The starting design is a 63-residue minibinder of three helices, modelled against a bacterial EndoU nuclease domain-containing protein from Synechococcaceae cyanobacterium SM2_3_1. All structures and binding effects described here are inferred by computation, and none has been measured.

Target sequence: MDFTLRDGSVEDACQLPQIESLSRNVQADIPDECRCAAAFPRGGKIQPRILDGSRRRNIGWAHIEAKHITGEDPGGDLFAPGTTRAELEQAALSLLEATRVSEPQNIRQVFEDRMVINGKRDRIRVVFLVNTCEVQTIFPVRQE

Starting binder sequence: MSIEEERRVIEELFAEIEPEDQEAFMIVLRSRYKKLRKLGERGELREVRRMLESNIRMLKQPF

A model of the two together, with the target as the first chain:
Amino acid sequence: MDFTLRDGSVEDACQLPQIESLSRNVQADIPDECRCAAAFPRGGKIQPRILDGSRRRNIGWAHIEAKHITGEDPGGDLFAPGTTRAELEQAALSLLEATRVSEPQNIRQVFEDRMVINGKRDRIRVVFLVNTCEVQTIFPVRQE
Amino acid sequence: MSIEEERRVIEELFAEIEPEDQEAFMIVLRSRYKKLRKLGERGELREVRRMLESNIRMLKQPF
Repeated sequence: MDFTLRDGSVEDACQLPQIESLSRNVQADIPDECRCAAAFPRGGKIQPRILDGSRRRNIGWAHIEAKHITGEDPGGDLFAPGTTRAELEQAALSLLEATRVSEPQNIRQVFEDRMVINGKRDRIRVVFLVNTCEVQTIFPVRQE
Repeated sequence: MSIEEERRVIEELFAEIEPEDQEAFMIVLRSRYKKLRKLGERGELREVRRMLESNIRMLKQPF
């Protein structure tokens, strides 16, 4: 998870170019080593990870815990009480590792599988961001 | 709709999303550049617009 942080040159080389104009077509390619491996399995080197994030941005542990573990933020499907970060991180990263796409079609990628978490089998949905390779959220899908 | 009018619509839609989402959309477009070029200028613009509108709808979904 952290090997991209061990080489400052990789971090420096992965600065995303600023948008200049869409009317002049898409700008130069982003180097493969700067791409999310979960979205770009042929060459992406950035590994997916779950960061602290924020509730306001609806991303990361702050969001996952408030919306899908404690229920402090209403309206989310909840994991069983006692579900741990370690269990959810393993589930999310395992799901992303097992899933392959040839090219991203969306800004956010959504993957699902049936998994056992905290002794309960659920349909688990993971959403991650193509540009940063951050997991936005993970939750059990119960009412779809 | 003229090519210039469609570019203007695309730029307006693009300007309405957050900068982080703009960056993500450009990554998606760059990954599909060869396929987009094959459509010709008008086809390219129409496909970019459809992709952008689809992603704007996805961004409104609760997670």

Helix 2 supplies most of the interface. Its Asp21, Ala24, Phe25 and Val28 gather around target Ile107, joined by Asn55, Met58 and Leu59 of helix 3. Binder Glu20 and Lys35 form salt bridges with target Arg57 and Glu103, respectively, and helix 1 rests on target Leu22. The binder's terminal Phe63 lies against target Val127, Thr137 and Phe139. Each variant mutates the current lead, initially this design, and is compared with it.

D21Y+A24Y is disfavored by the calculation. Both original residues touch target Ile107, and Ala24 also meets target Asn131. The variant cannot be placed reliably, perhaps because two aromatic rings crowd a closely fitted patch.

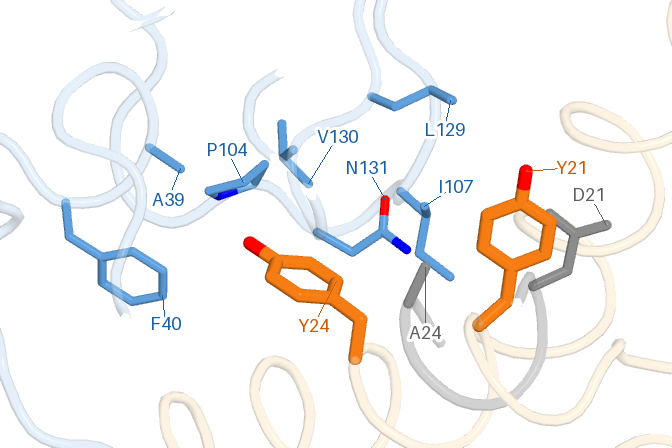
D21Y+A24Y near target Ile107 and Asn131, with old side chains in gray, new ones in orange and target residues in blue. Here and below, any dashes link polar atoms that lie close in one sampled model; the text goes by what most predictions agree on, which may be fewer bonds.

Predicted binding is much weaker for L29V+N55Y. In the lead, Leu29 contacts target Val26, while Asn55 lies against target Asn106 and Ile107 and hydrogen-bonds to the latter's backbone. No dependable binding mode emerges. Tyrosine may be too large so near the target backbone, although the shorter side chain at 29 could also contribute.

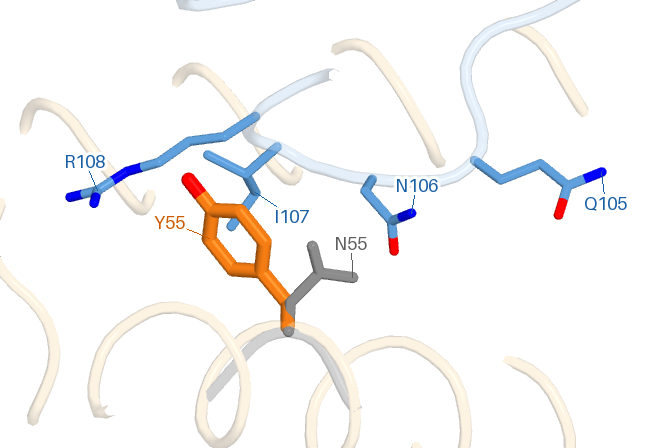
N55Y overlaid on the earlier pose, beside target Asn106 and Ile107.

S31V is predicted to be neutral and is not retained. Valine keeps this helix 2 position against target Phe40 and Pro104 and also reaches Glu103. The binder shifts, gaining contacts with target Leu16 and Ser23 while helix 1 leaves target Leu22, so gains and losses may cancel.

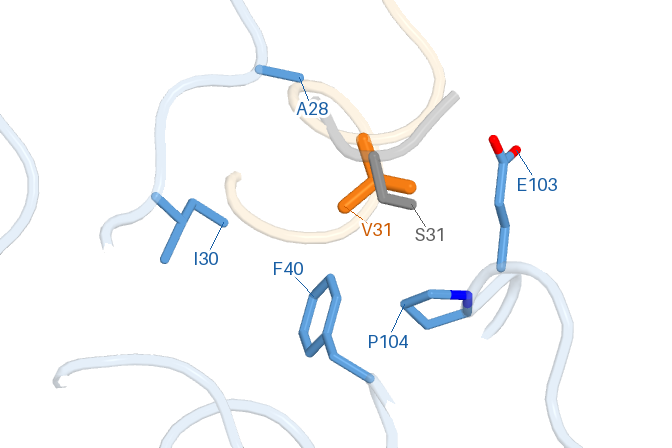
S31V with target Phe40, Glu103 and Pro104.

R7V+L29K comes out far behind in the prediction. Arg7 of helix 1 only grazes target Ser23, whereas Leu29 makes a nonpolar contact with target Val26. Putting a charge there is a plausible cost, but the variant has no reliable pose in which to examine either mutation.

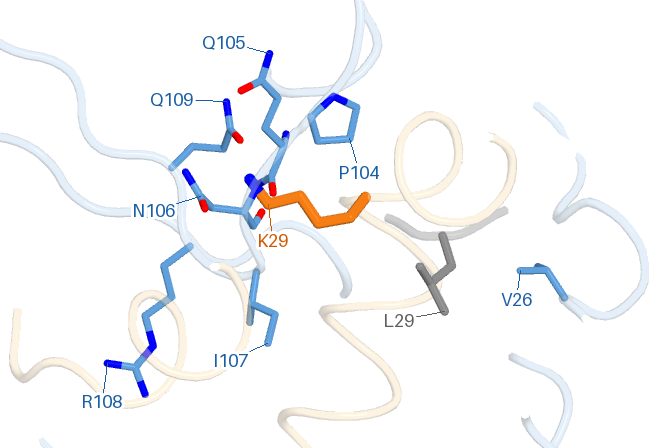
L29K superimposed on the earlier pose, with target Val26 and Pro104 through Gln109.

Predicted affinity is lower with Q22A+Y33R. Both sites are on helix 2, where Gln22 has no persistent partner and Tyr33 just brushes target Val26. The variant's placement is uncertain, and these sparse contacts do not explain the loss.

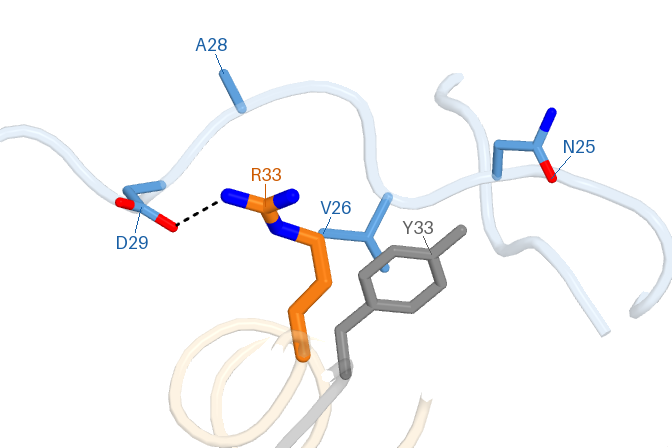
Y33R near target Asn25, Val26 and Asp29.

The calculation strongly disfavors F25Q+E44I. Phe25 belongs to the cluster around target Ile107, while Glu44 of helix 3 makes no lasting contact. No well-defined complex results. Exchanging a ring for a polar amide beside that isoleucine is the likelier cause, though neither mutation is tested alone.

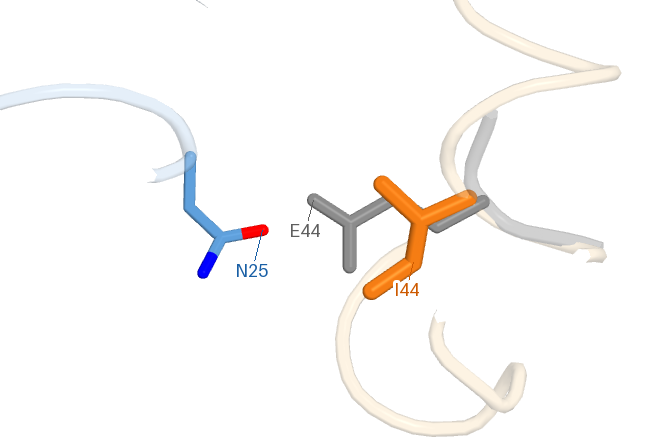
E44I overlaid on the earlier pose, with target Asn25.

Q22L+E23Q is predicted to be strongly deleterious. Of these helix 2 neighbours, only Glu23 engages the target, at Leu16, and the variant settles into no trustworthy pose. The pair removes a negative charge and adds a nonpolar side chain, but the contacts leave the size of the effect unexplained.

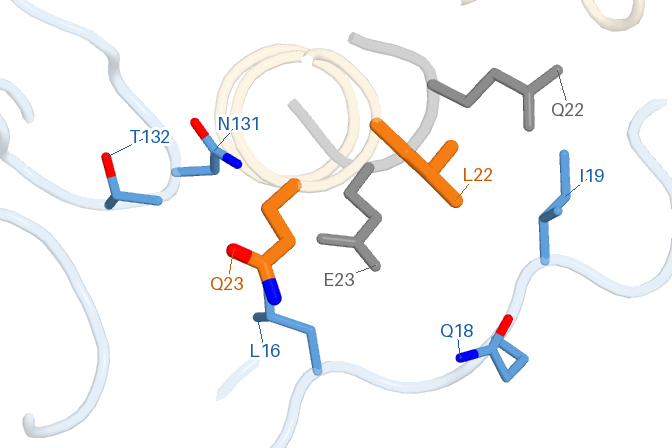
Q22L+E23Q set on the earlier pose, near target Leu16, Ile19 and Asn131.

E44F+F63Q is favored by the calculation and becomes the current lead. Phe44, like the glutamate before it, has no consistent target contact. Gln63 gives up the ring's packing on target Val127, Thr137 and Phe139, but keeps a backbone hydrogen bond to target His63 and adds one to His68. The binder also moves, separating its Phe14 from target Leu22. The gain may reflect the added bond or the new seating, and cannot be assigned to either mutation.

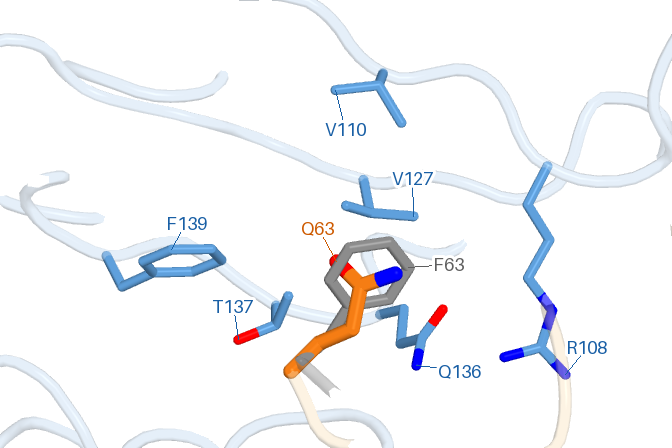
F63Q with target Val127, Thr137 and Phe139.

K35Y leaves predicted binding about the same, and the lead stands. Lys35 of helix 2 now only skims target Glu103, and tyrosine finds no regular partner, so there is probably little to lose here. Helix 1 picks up contacts with target Ser21 and Leu22 without net benefit.

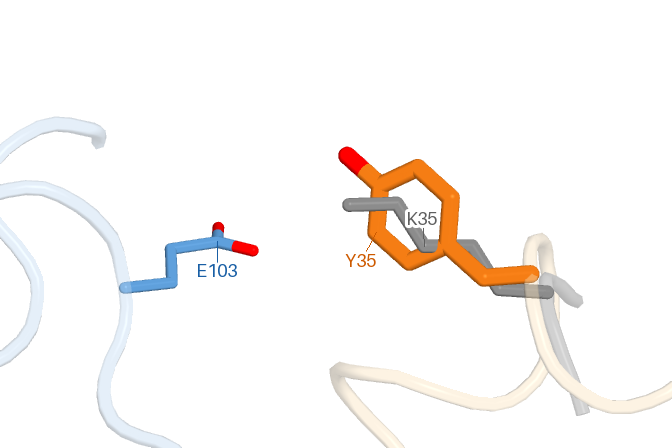
K35Y beside target Glu103.

E18D comes out level in the prediction and is set aside. Glu18, in the loop before helix 2, makes marginal contact with target Arg56, which the shorter aspartate does not maintain. Conserving the charge at a peripheral site appears to matter little either way.

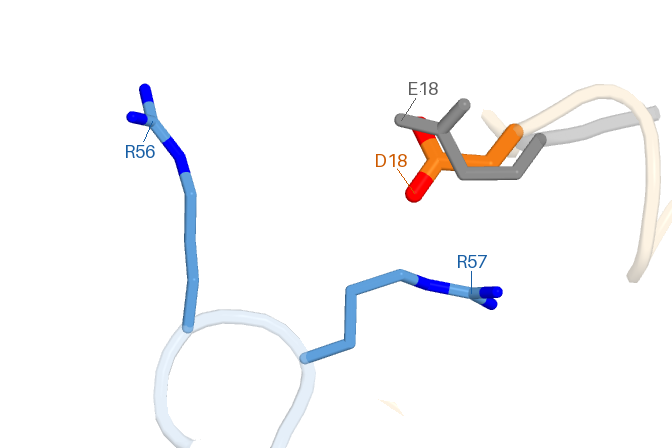
E18D near target Arg56 and Arg57.

Predicted affinity is higher with N55S, which is carried forward. Serine preserves both the packing on target Ile107 and the hydrogen bond to its backbone, while releasing target Asn106. The pose adjusts: binder Ser54 now hydrogen-bonds to that asparagine, binder Met58 reaches target Val110, and binder Met26 leaves target Leu16. A smaller residue at 55 seems to let helix 3 settle more snugly.

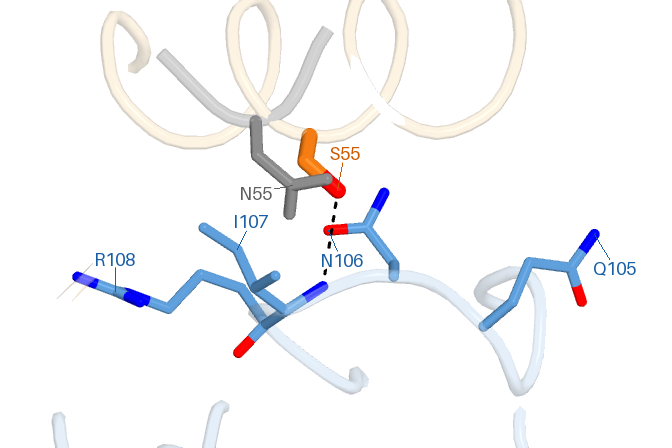
N55S against target Gln105 through Arg108.

D21E+L29F is heavily disfavored by the calculation. In the current lead, Asp21 touches target Ile107 and forms a salt bridge with Arg108, while binder Leu29 has no stable target contact. The variant cannot be positioned with confidence. The longer acid may fit poorly, and the ring at 29 could disturb the binder's own packing.

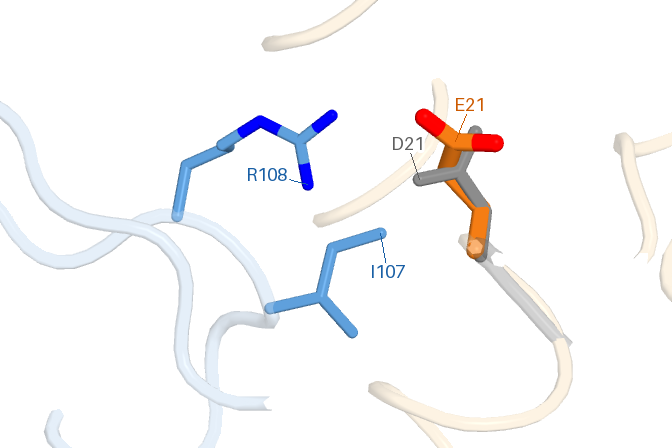
D21E superimposed on the earlier pose, beside target Ile107 and Arg108.

E11Y+M26T comes out behind in the prediction. Tyr11 gives a previously unengaged helix 1 position a contact with target Phe3, and binder Glu23 gains a hydrogen bond to target Asn131. However, Met26 of helix 2 lies against target Leu22 and Val26, whereas threonine scarcely reaches Ile19 and Val26. Losing the long nonpolar side chain may outweigh the additions.

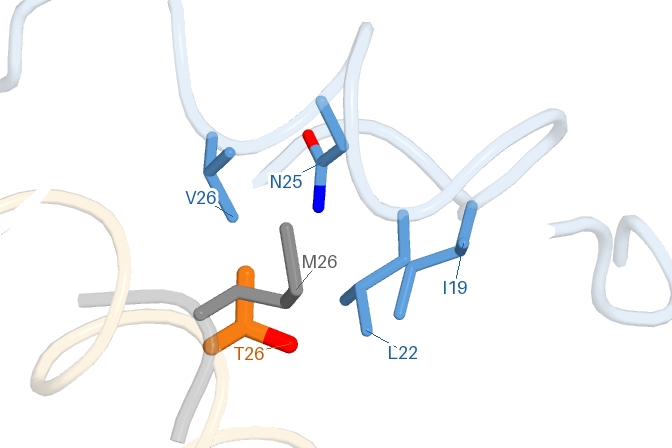
M26T with target Ile19, Leu22 and Val26.

With R30W, predicted binding is weaker. Arg30 of helix 2 rests on target Leu16, and tryptophan extends that contact to Pro17, Val26, Gln27 and Ile30. Binder Glu23 and Ile27 gain contacts too. None of this accounts for the result, which shows that a broader interface need not be a more favorable one.

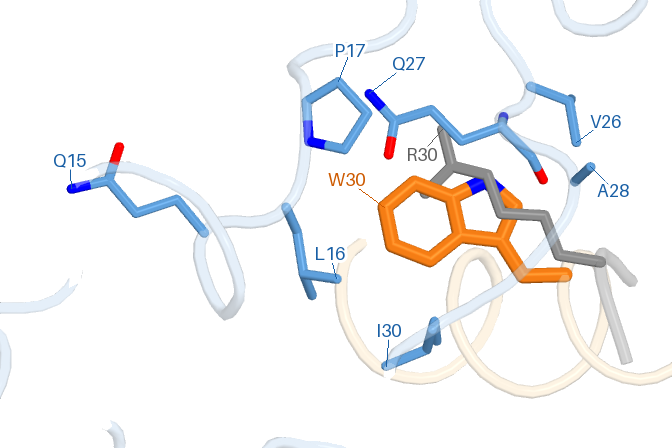
R30W among target Leu16, Pro17, Val26, Gln27 and Ile30.

S55A+Q63F is predicted to be beneficial, and both mutations enter the lead. Ala55 stays against target Ile107 without the hydrogen bond, suggesting that small size matters more here than polarity. The restored Phe63 again covers target Val127, Thr137 and Phe139, keeping backbone hydrogen bonds to target His63 and His68 while losing one that Gln63 makes to target Thr137 in the preceding lead. Renewed aromatic packing is a plausible source of the gain, but the two mutations are not separated.

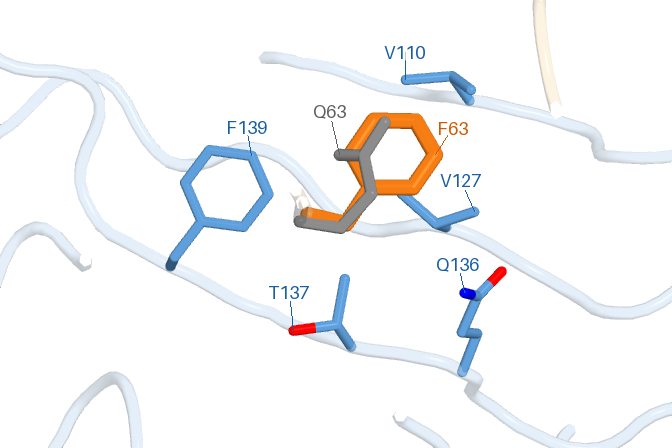
Q63F against target Val127, Thr137 and Phe139.

S54I lowers predicted affinity. Ser54 of helix 3 hydrogen-bonds to target Glu103 and Asn106. Isoleucine touches the same residues but has no hydroxyl, so it probably covers their polar groups without satisfying them.

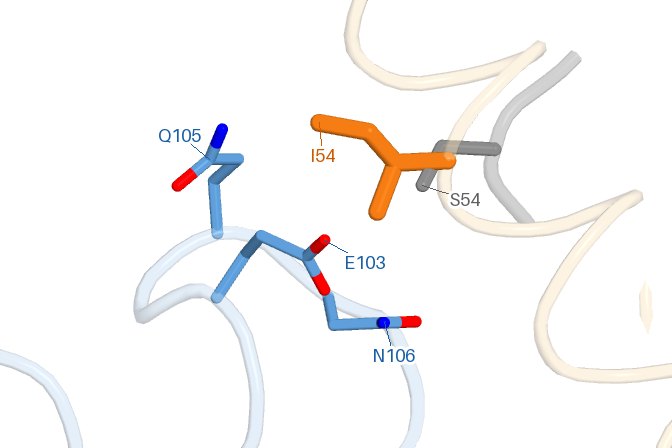
S54I with target Glu103, Gln105 and Asn106.

For D21F+S31K, predicted binding is far weaker. Phenylalanine cannot reproduce the salt bridge from Asp21 to target Arg108, and Ser31 has no settled target contact in this lead. The variant lacks a credible pose. Loss of the short acid is a reasonable explanation, although the lysine may add to the cost.

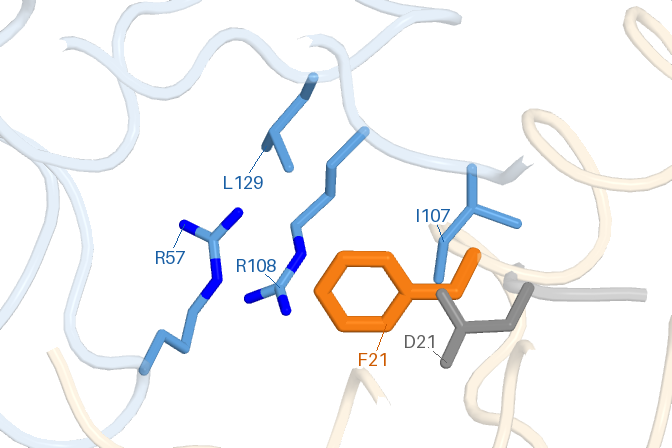
D21F near target Arg57, Ile107 and Arg108.

D21E alone is predicted to be deleterious. Glutamate retains the contact with target Ile107 and the salt bridge to Arg108, yet binder Phe63 loses its backbone hydrogen bond to target His68. Accommodating an extra methylene may nudge the rest of the interface, implying that length matters at 21 even when charge is preserved.

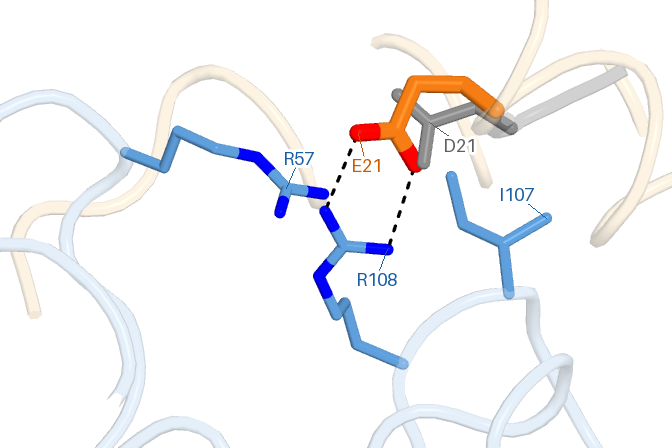
D21E with target Arg57, Ile107 and Arg108.

R50Y+S54E falls behind in the prediction. In the lead, both helix 3 residues engage target Glu103, Arg50 by a salt bridge and Ser54 by a hydrogen bond. Tyr50 makes no sustained contact, and Glu54 bonds only to target Asn106. The binder shifts, its Arg32 gaining a hydrogen bond to the backbone of target Gln105 as its Met58 leaves target Val110. Removing a positive charge and adding a negative one near target Glu103 is probably unfavorable.

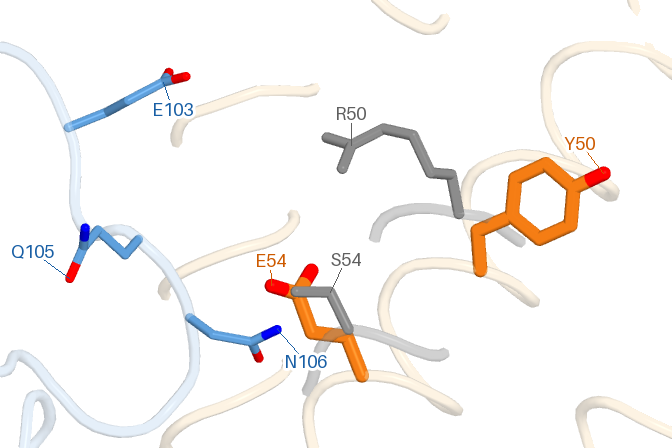
R50Y+S54E near target Glu103, Gln105 and Asn106.

The best design overall is the lead produced by S55A+Q63F: MSIEEERRVIEELFAEIEPEDQEAFMIVLRSRYKKLRKLGERGFLREVRRMLESAIRMLKQPF

Because position 63 returns to phenylalanine, the net change is only E44F+N55A, yet predicted binding is much stronger than at the start. In this confidently modelled complex, binder Tyr33 and Phe44 lie against target Leu5, and binder Ile10, Leu29, Leu45 and Val48 surround target Phe3.

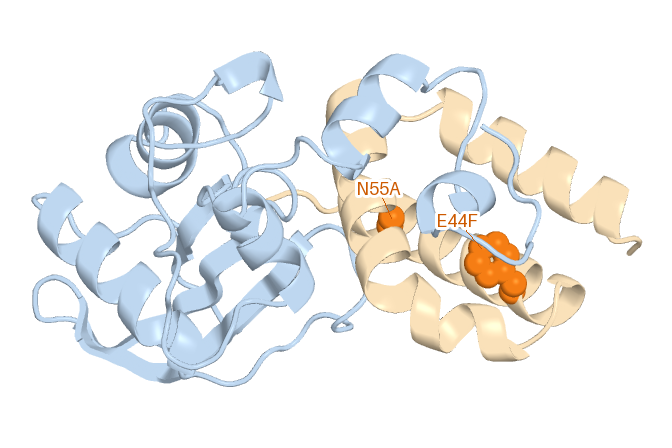
The whole final complex, with the target in pale blue, the binder in pale orange and the E44F+N55A side chains as orange spheres.

The predictions favor a binder that encloses target Ile107 with the nonpolar Ala24, Phe25, Val28 and Leu59, together with a small residue, alanine or serine, at 55. Around this patch they favor specific polar partners: aspartate at 21 for target Arg108, serine at 54 for target Glu103 and Asn106, and probably arginine at 50 for the same glutamate. Phenylalanines at 44 and 63 suit the target's N-terminal segment and strand surface, respectively, although their support comes from paired mutations.

The calculation disfavors lengthening the acid at binder position 21, isoleucine at 54 and tryptophan at 30. Paired mutations also caution, less conclusively, against bulky rings at 21, 24 or 55, a polar residue at 25, a shortened side chain at 26, and replacing Glu23, Leu29 or Tyr33. Binder positions 18, 31 and 35 tolerate the single mutations tried, with no predicted gain.